# Reshaping a minibinder for a bacterial pyridoxamine 5'-phosphate oxidase N-terminal domain-containing protein

Target sequence: MPPLKPDELHAFLTTGRHILKLATLTPDGWPYIVPVWYIYDGSAFTILARPKNRWVAYIEADPRVSLCIDTVEAPYTRVLVKGRAEIVDPQWIGPWQDLAVRYLGAEAGQAYYEETKMMPRVNIRIAPQEVTTWGGGGWHPRYRS

Starting minibinder, 64 residues: MSLLKIAIKIITELIDYDPDIDEEFFVTQILSMIASGDFDNYEDFVEYVEKYFSKDSDFLKRYR

Co-folded model of the target and the binder:
Amino acid sequence: MPPLKPDELHAFLTTGRHILKLATLTPDGWPYIVPVWYIYDGSAFTILARPKNRWVAYIEADPRVSLCIDTVEAPYTRVLVKGRAEIVDPQWIGPWQDLAVRYLGAEAGQAYYEETKMMPRVNIRIAPQEVTTWGGGGWHPRYRS
Amino acid sequence: MSLLKIAIKIITELIDYDPDIDEEFFVTQILSMIASGDFDNYEDFVEYVEKYFSKDSDFLKRYR
């Protein structure tokens, strides 16, 4: 299967409700993987965590991460990313509303945002250092949506 | 929607209390089930959450 072209990659990462699997390193070197929501802006991924998520401390101790974003059913598409996670000054309110609406839909997402908008969040930015893609049916014009 | 609002409050309290809950999966699962009509009432919802998502019996007592 060919890699995704830049437009196909951008479309895959910015449409739908794909779950990002974030791989981190524990203090003793074991992989620790969590499923998260994300926003991709064309340059980087933004993830909003809760300060109490145990893996936030893992990122603070070792910023090396891997990402996997993929489809649940065939035709499969998957994007692998290697990068470093950076905890940035909070812009959490803006991205949080967009994330909630994207993944939960307009009504439920807005309601969840309104109830949670004052909760503390950790804003995590991951700029890709390496990207490896594989598209099940996206390379053929008949299977592009 | 009364059940939706109550569910969101319980979700936010649970994720704040238990750092091991994956918020994204938990909120998506619960709100999807509510949208599908999987719970007839508040008590059915609380019973479900207690059975599958909470090991802290004291935490949910205020909702019973």

The target is a bacterial pyridoxamine 5'-phosphate oxidase N-terminal domain-containing protein. Its site spans strands (Pro35, Trp37, Leu48), helices (Trp96, Leu104, Glu107, Tyr112, Glu115) and basic loops (Arg50, Lys52, Arg54, Arg121). The binder meets it with helices 1 and 2 and their connecting loop. All structures and binding effects here are computed, not measured, and may be mistaken.

Each mutant is compared with its parent, the best design so far. Residues belong to the binder unless marked as the target's.

## 1. E24Q+Y52Q

In helix 2, Glu24 rests on target Val36 and Trp37, while Tyr52 in helix 3 makes no lasting contact. What happens when both become glutamine?

Result: Predicted affinity is higher, and this mutant becomes the parent. Gln24 hydrogen-bonds to the target backbone at Trp37 and Leu48 and packs against target Trp37 and Trp96. Gln52 stays off the interface. An amide can donate hydrogen bonds where a carboxylate cannot, a likely explanation, although neither substitution is tested alone.

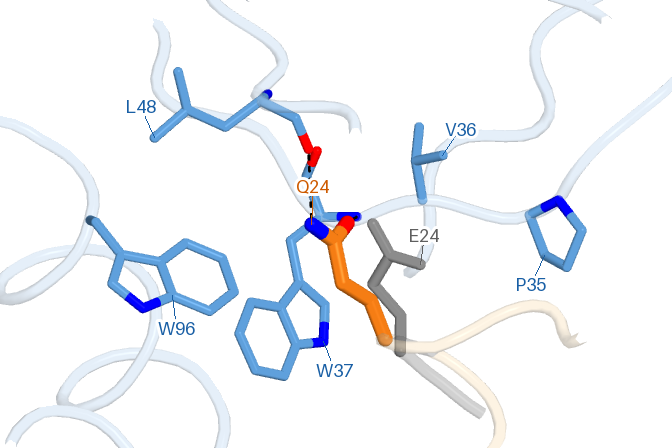
E24Q, with the old side chain gray, the new one orange, and target Pro35, Val36, Trp37, Leu48 and Trp96 blue. Here and below, any dashes link polar atoms that lie close in one sampled model; the text goes by what most predictions agree on, which may be fewer bonds.

## 2. D16K+L31M+A35Q

Asp16 in helix 1 forms a salt bridge and a backbone hydrogen bond with target Lys52. In helix 2, Leu31 touches target Leu104, and Ala35 has no steady partner. How does the triple mutant compare?

Result: It is a better predicted binder and is carried forward. Met31 reaches target Ala108 as well as Leu104, Lys16 only grazes target Arg50 and Lys52, and Gln35 remains free. Flexible methionine may fit this nonpolar patch better, but the credit cannot be divided.

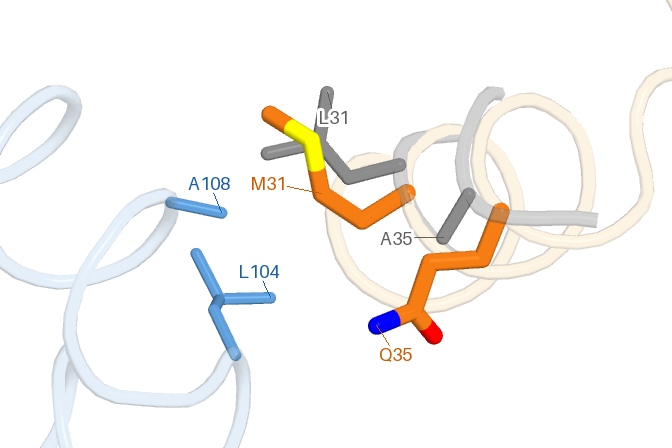
L31M+A35Q, with target Leu104 and Ala108.

## 3. D18Y+Q24H

The backbone of loop residue Asp18 hydrogen-bonds to target Arg50, and Gln24 bonds to target Trp37 and Leu48. What do aromatic rings do here?

Result: Predicted binding is essentially unchanged, so the parent stays. His24 keeps hydrogen bonds to both backbone partners, suggesting that it can stand in for glutamine. Tyr18 just brushes target Arg50.

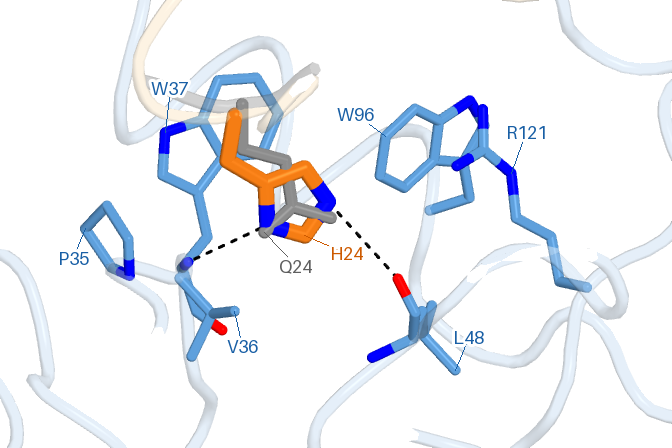
Q24H, with target Val36, Trp37, Leu48 and Trp96.

## 4. I11Q+E23D

Ile11 in helix 1 lies against target Tyr112. Glu23 in helix 2 hydrogen-bonds to that tyrosine, touches target Trp96 and pairs with target Arg121. What follows from making the first polar and the second shorter?

Result: Predicted affinity is much lower, and the binder sits differently. Gln11 has no stable contact, and Asp23 scarcely reaches target Tyr112. Lost nonpolar packing and a carboxylate too short for its partners could both contribute.

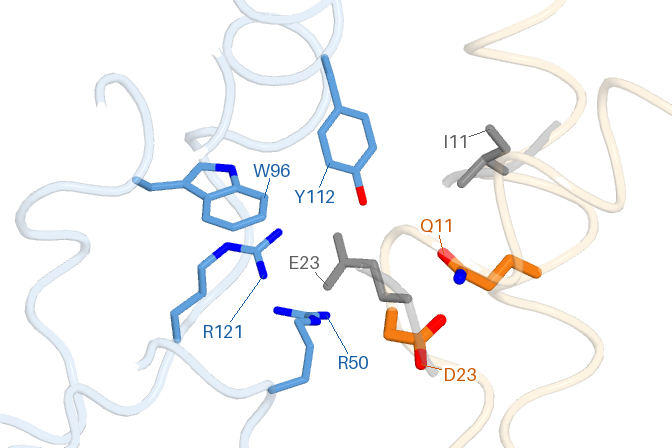
I11Q+E23D, with target Arg50, Trp96, Tyr112 and Arg121.

## 5. I21W+Q24W

Loop residue Ile21 bonds through its backbone to target Arg50, and Gln24 sits against target Trp37 and Trp96. How do two tryptophans fare?

Result: The pair is expected to reduce affinity greatly. Trp21 keeps its backbone bond and adds one to target Asn53. Trp24, however, gives up glutamine's hydrogen bonds and moves onto target Ile19 and Pro35, probably because it is too bulky for the original niche.

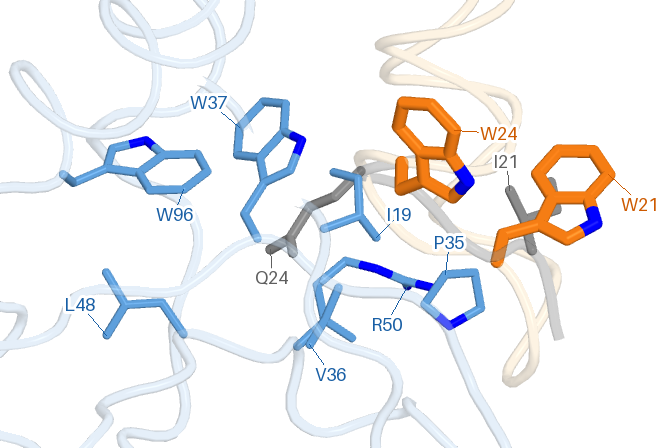
I21W+Q24W, with target Ile19, Pro35, Trp37, Leu48, Arg50 and Trp96.

## 6. D22Y+E23D

Asp22 in the loop touches target Pro35, while Glu23 engages target Trp96, Tyr112 and Arg121. What is the effect of changing these neighbouring acids?

Result: Predicted binding is reduced. Tyr22 finds no steady partner, Asp23 only skims target Pro35, and backbone bonds from Ile15 and Ile21 to target Arg50 disappear. As in mutant 4, aspartate seems too short, though again it comes with another substitution.

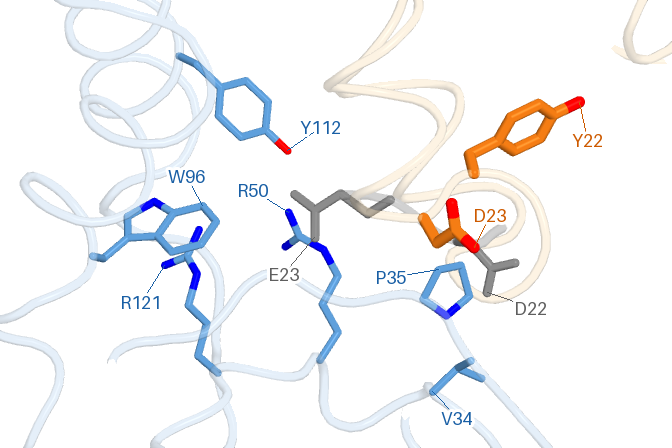
D22Y+E23D, with target Pro35, Arg50, Trp96, Tyr112 and Arg121.

## 7. L4R+I15V

In helix 1, Leu4 lies on target Glu107 and Ala108, and Ile15 on target Arg50 and Met119. What comes of adding a charge at one and trimming the other?

Result: Predicted binding is improved, giving a new parent. Arg4 forms a salt bridge with target Glu107 and still touches target Ala108. Val15 loses its packing but retains a backbone bond to target Arg50. Charge pairing plausibly helps, but a contribution from valine cannot be excluded, and elsewhere Thr12, Lys16 and Glu23 gain packing against target Thr116, Met119 and Arg50, respectively.

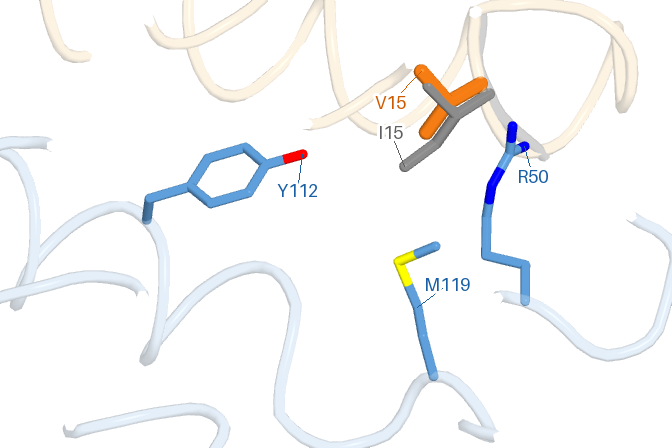
I15V, with target Arg50, Tyr112 and Met119.

## 8. P19D+E47D

Loop residue Pro19 touches target Lys52 and makes backbone bonds to target Arg50 and Asn53. Glu47 in helix 3 is off the interface. Does aspartate at both positions matter?

Result: Predicted affinity is about the same, and the parent is retained. Asp19 still contacts target Lys52 and Asn53 but forms no salt bridge, perhaps why its charge brings no gain.

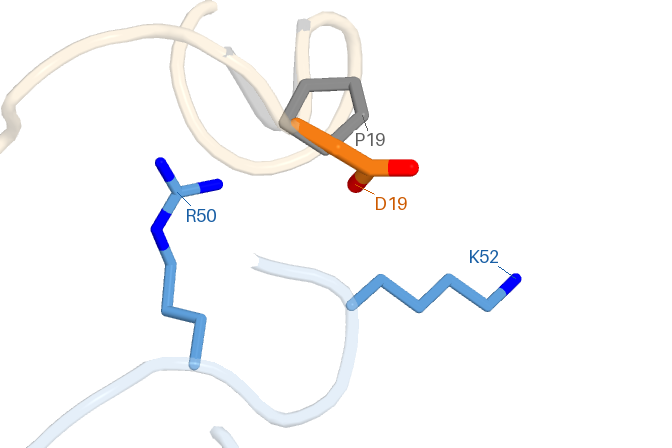
P19D, with target Arg50 and Lys52.

## 9. P19D+F25Y+R62K

Pro19 sits by target Lys52, Phe25 in helix 2 covers target Pro35, and Arg62 in helix 4 has no lasting contact. How does this combination perform?

Result: The mutant is a poorer predicted binder. Asp19 and Tyr25 keep those packing partners, and Lys62 stays clear. Since P19D appears tolerated in mutant 8, suspicion falls on F25Y.

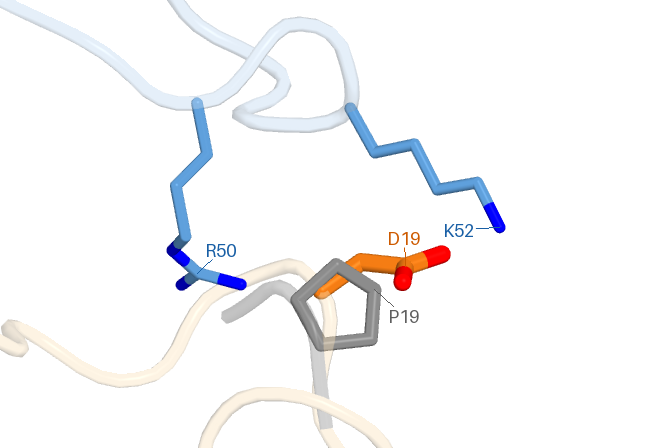
P19D beside target Arg50 and Lys52.

## 10. P19D+F25Y

What if Pro19 and Phe25, on target Lys52 and Pro35 respectively, change while Arg62 is left alone?

Result: Predicted affinity is again lower than the parent's, so the drop does not require R62K. Both packing contacts persist and offer no clear explanation. Tyrosine's hydroxyl may be unwelcome at this nonpolar spot.

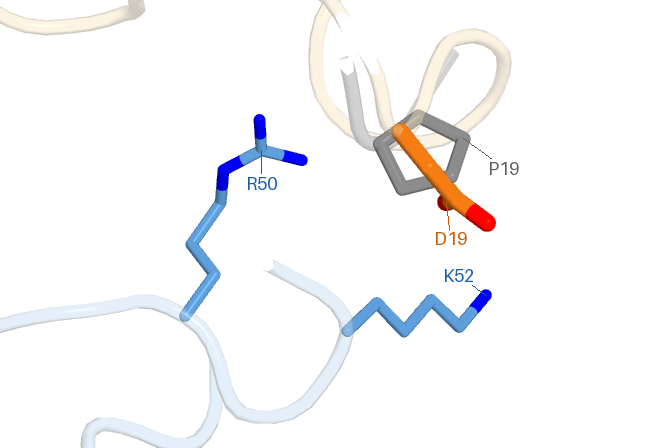
P19D near target Arg50 and Lys52.

## 11. K9Y+Q24M

Lys9 in helix 1 forms a salt bridge with target Glu115, and Gln24 bonds to the target backbone at Trp37 and Leu48. What do less polar side chains do?

Result: These substitutions are expected to reduce affinity. Tyr9 hardly meets target Glu115. Met24 nestles among target Val36, Trp37, Leu48 and Trp96 without hydrogen bonds. Packing apparently does not make up for the polar interactions lost at the two positions.

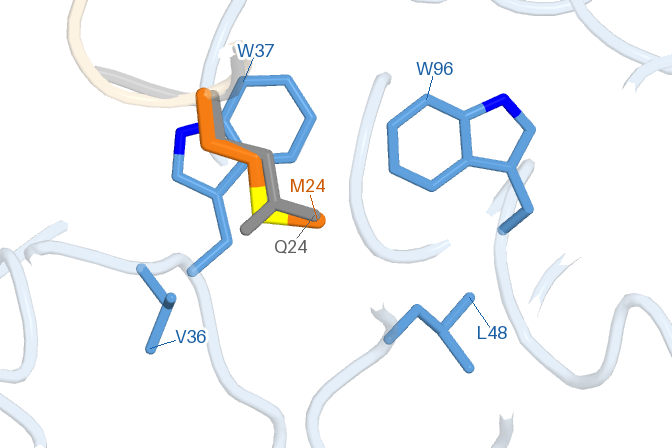
Q24M, with target Val36, Trp37, Leu48 and Trp96.

## 12. P19D+F25G

Pro19 contacts target Arg50, Lys52 and Asn53, and Phe25 rests on target Pro35. What happens when glycine at 25 accompanies the loop aspartate?

Result: Predicted binding is sharply reduced. Asp19 preserves the loop contacts, but Gly25 makes little contact with target Pro35, and Glu23 loses its salt bridge to target Arg50. Comparison with mutant 10 implicates glycine, which removes the ring and may loosen helix 2.

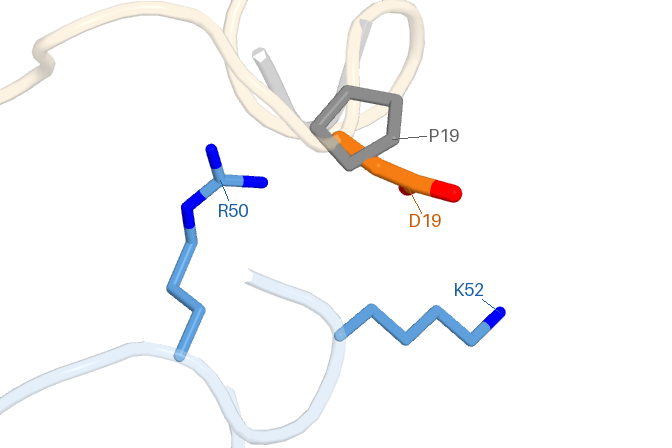
P19D alongside target Arg50 and Lys52.

## 13. K9Q+D20E

Lys9 pairs with target Glu115, and loop residue Asp20 with target Arg54. What is the effect of neutralizing one and lengthening the other?

Result: Predicted affinity is lower. Glu20 maintains its salt bridge, whereas Gln9 only grazes target Glu115. As in mutant 11, losing the charge pair at position 9 is a plausible cause.

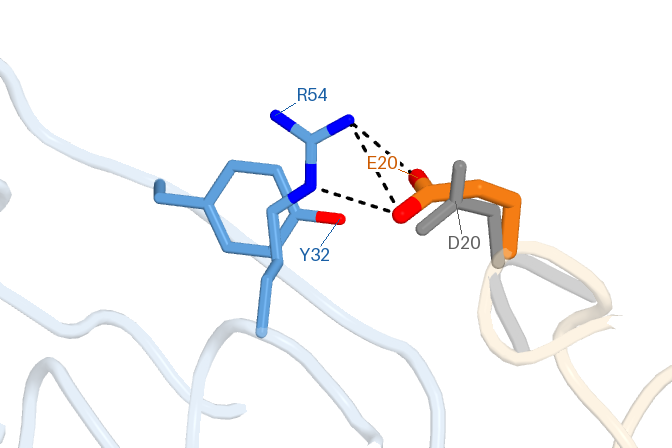
D20E, with target Tyr32 and Arg54.

## 14. K16R+V27I+K51E

Lys16 touches target Met119, and Val27 in helix 2 fits among target Trp37, Leu104 and Tyr112. Lys51 in helix 3 has no steady partner. How do two conservative substitutions and a charge reversal fare?

Result: Together they make a poorer predicted binder. Ile27 keeps valine's partners, Arg16 merely brushes target Glu115 and Met119, and Glu51 remains free. The larger isoleucine could crowd its pocket, but the contacts do not settle the cause.

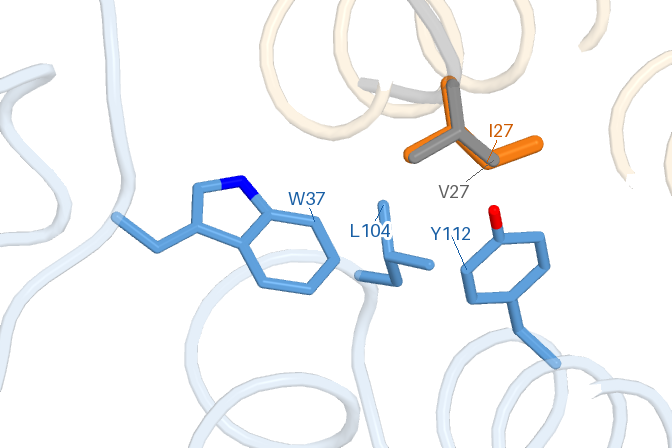
V27I, with target Trp37, Leu104 and Tyr112.

## 15. K9H+V27W

Lys9 pairs with target Glu115, and Val27 meets target Trp37, Leu104 and Tyr112. What if both become aromatic?

Result: Predicted affinity is far lower. The binder cannot be placed reliably, so its new contacts are unknown. Tryptophan may overfill valine's space, and mostly neutral histidine is unlikely to sustain the salt bridge.

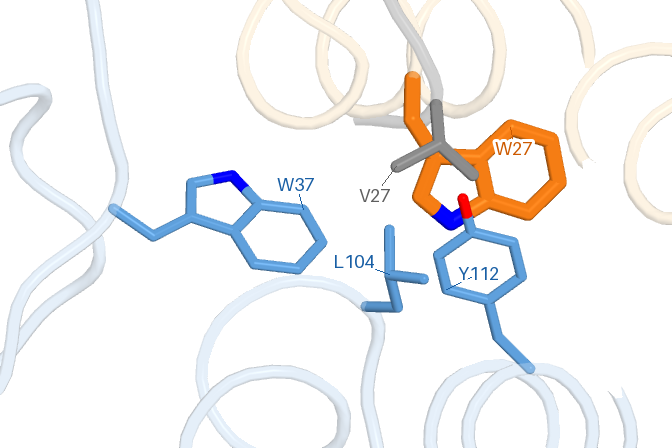
V27W, with target Trp37, Leu104 and Tyr112.

## 16. K9N+V27T

What if the same residues, Lys9 by target Glu115 and Val27 among target Trp37, Leu104 and Tyr112, become small, neutral and polar?

Result: This pair is expected to reduce affinity substantially. Asn9 scarcely reaches target Glu115, and Thr27 keeps target Leu104 and Tyr112 but loses Trp37. Threonine resembles valine in shape, so a hydroxyl in nonpolar surroundings probably adds to the cost of the missing salt bridge.

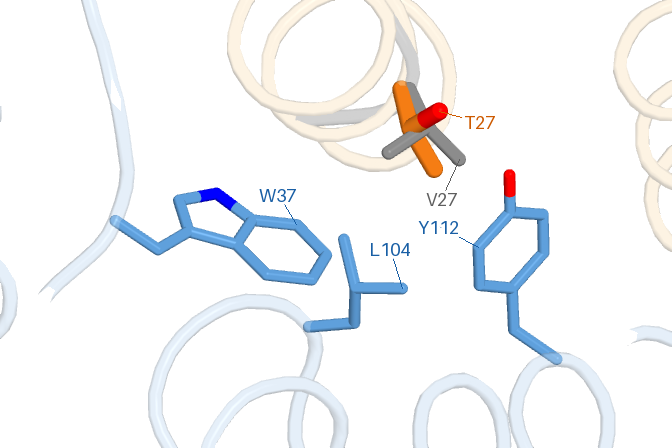
V27T, with target Trp37, Leu104 and Tyr112.

## 17. I8L+I21G+E23T

Ile8 in helix 1 lies against target Ala111, Tyr112 and Glu115. Ile21 makes a backbone bond to target Arg50, and Glu23 links target Arg50, Tyr112 and Arg121. What follows when all three change?

Result: The mutant is a much poorer predicted binder, with no dependable model of the complex. Removing the Glu23 carboxylate is a likely factor, though altered packing at 8 and a floppier loop could also matter.

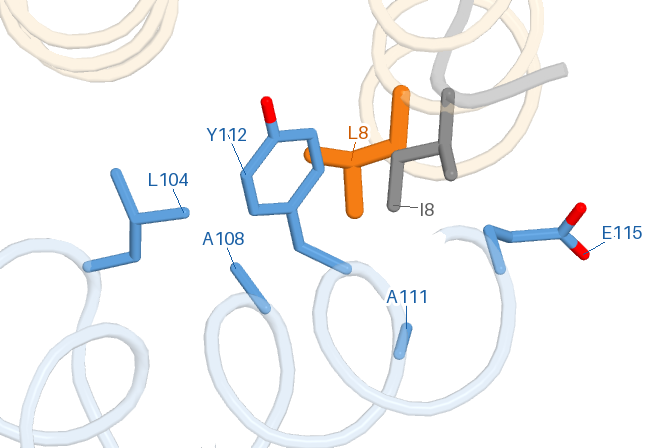
I8L, with target Ala111, Tyr112 and Glu115.

## The best design and what the target wants

Mutant 7 is the best overall. It carries L4R+I15V+D16K+E24Q+L31M+A35Q+Y52Q, its modelled interface is confident, and its predicted affinity is far higher than the starting design's.

Final sequence: MSLRKIAIKIITELVKYDPDIDEQFFVTQIMSMIQSGDFDNYEDFVEYVEKQFSKDSDFLKRYR

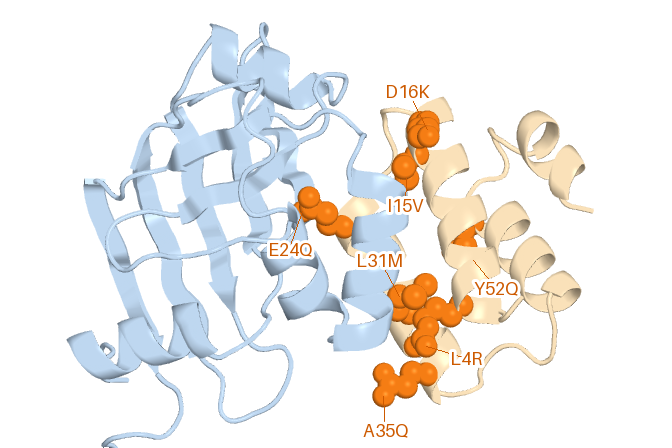
The final complex, with the target pale blue, the binder pale orange, and side chains that differ from the start as orange spheres.

The predictions favor a closely fitted nonpolar centre: compact Val27 among target Trp37, Leu104 and Tyr112, Phe25 on target Pro35, and Ile8 and Met31 against the target's helical surface. Beside it, they favor a long acid at 23 to reach target Arg50, Tyr112 and Arg121, and a moderately sized hydrogen-bond donor at 24, glutamine or histidine, for the target backbone at Trp37 and Leu48.

Around the edge, they favor positive side chains at 4 and 9 facing target Glu107 and Glu115, an acid at 20 facing target Arg54, and a loop whose backbone bonds to target Arg50 and Asn53.

They argue against shortening Glu23, neutralizing Lys9, placing tryptophan or methionine at 24, placing tyrosine or glycine at 25, and making 27 larger or polar. Because the substitutions come in groups, each of these preferences remains an inference.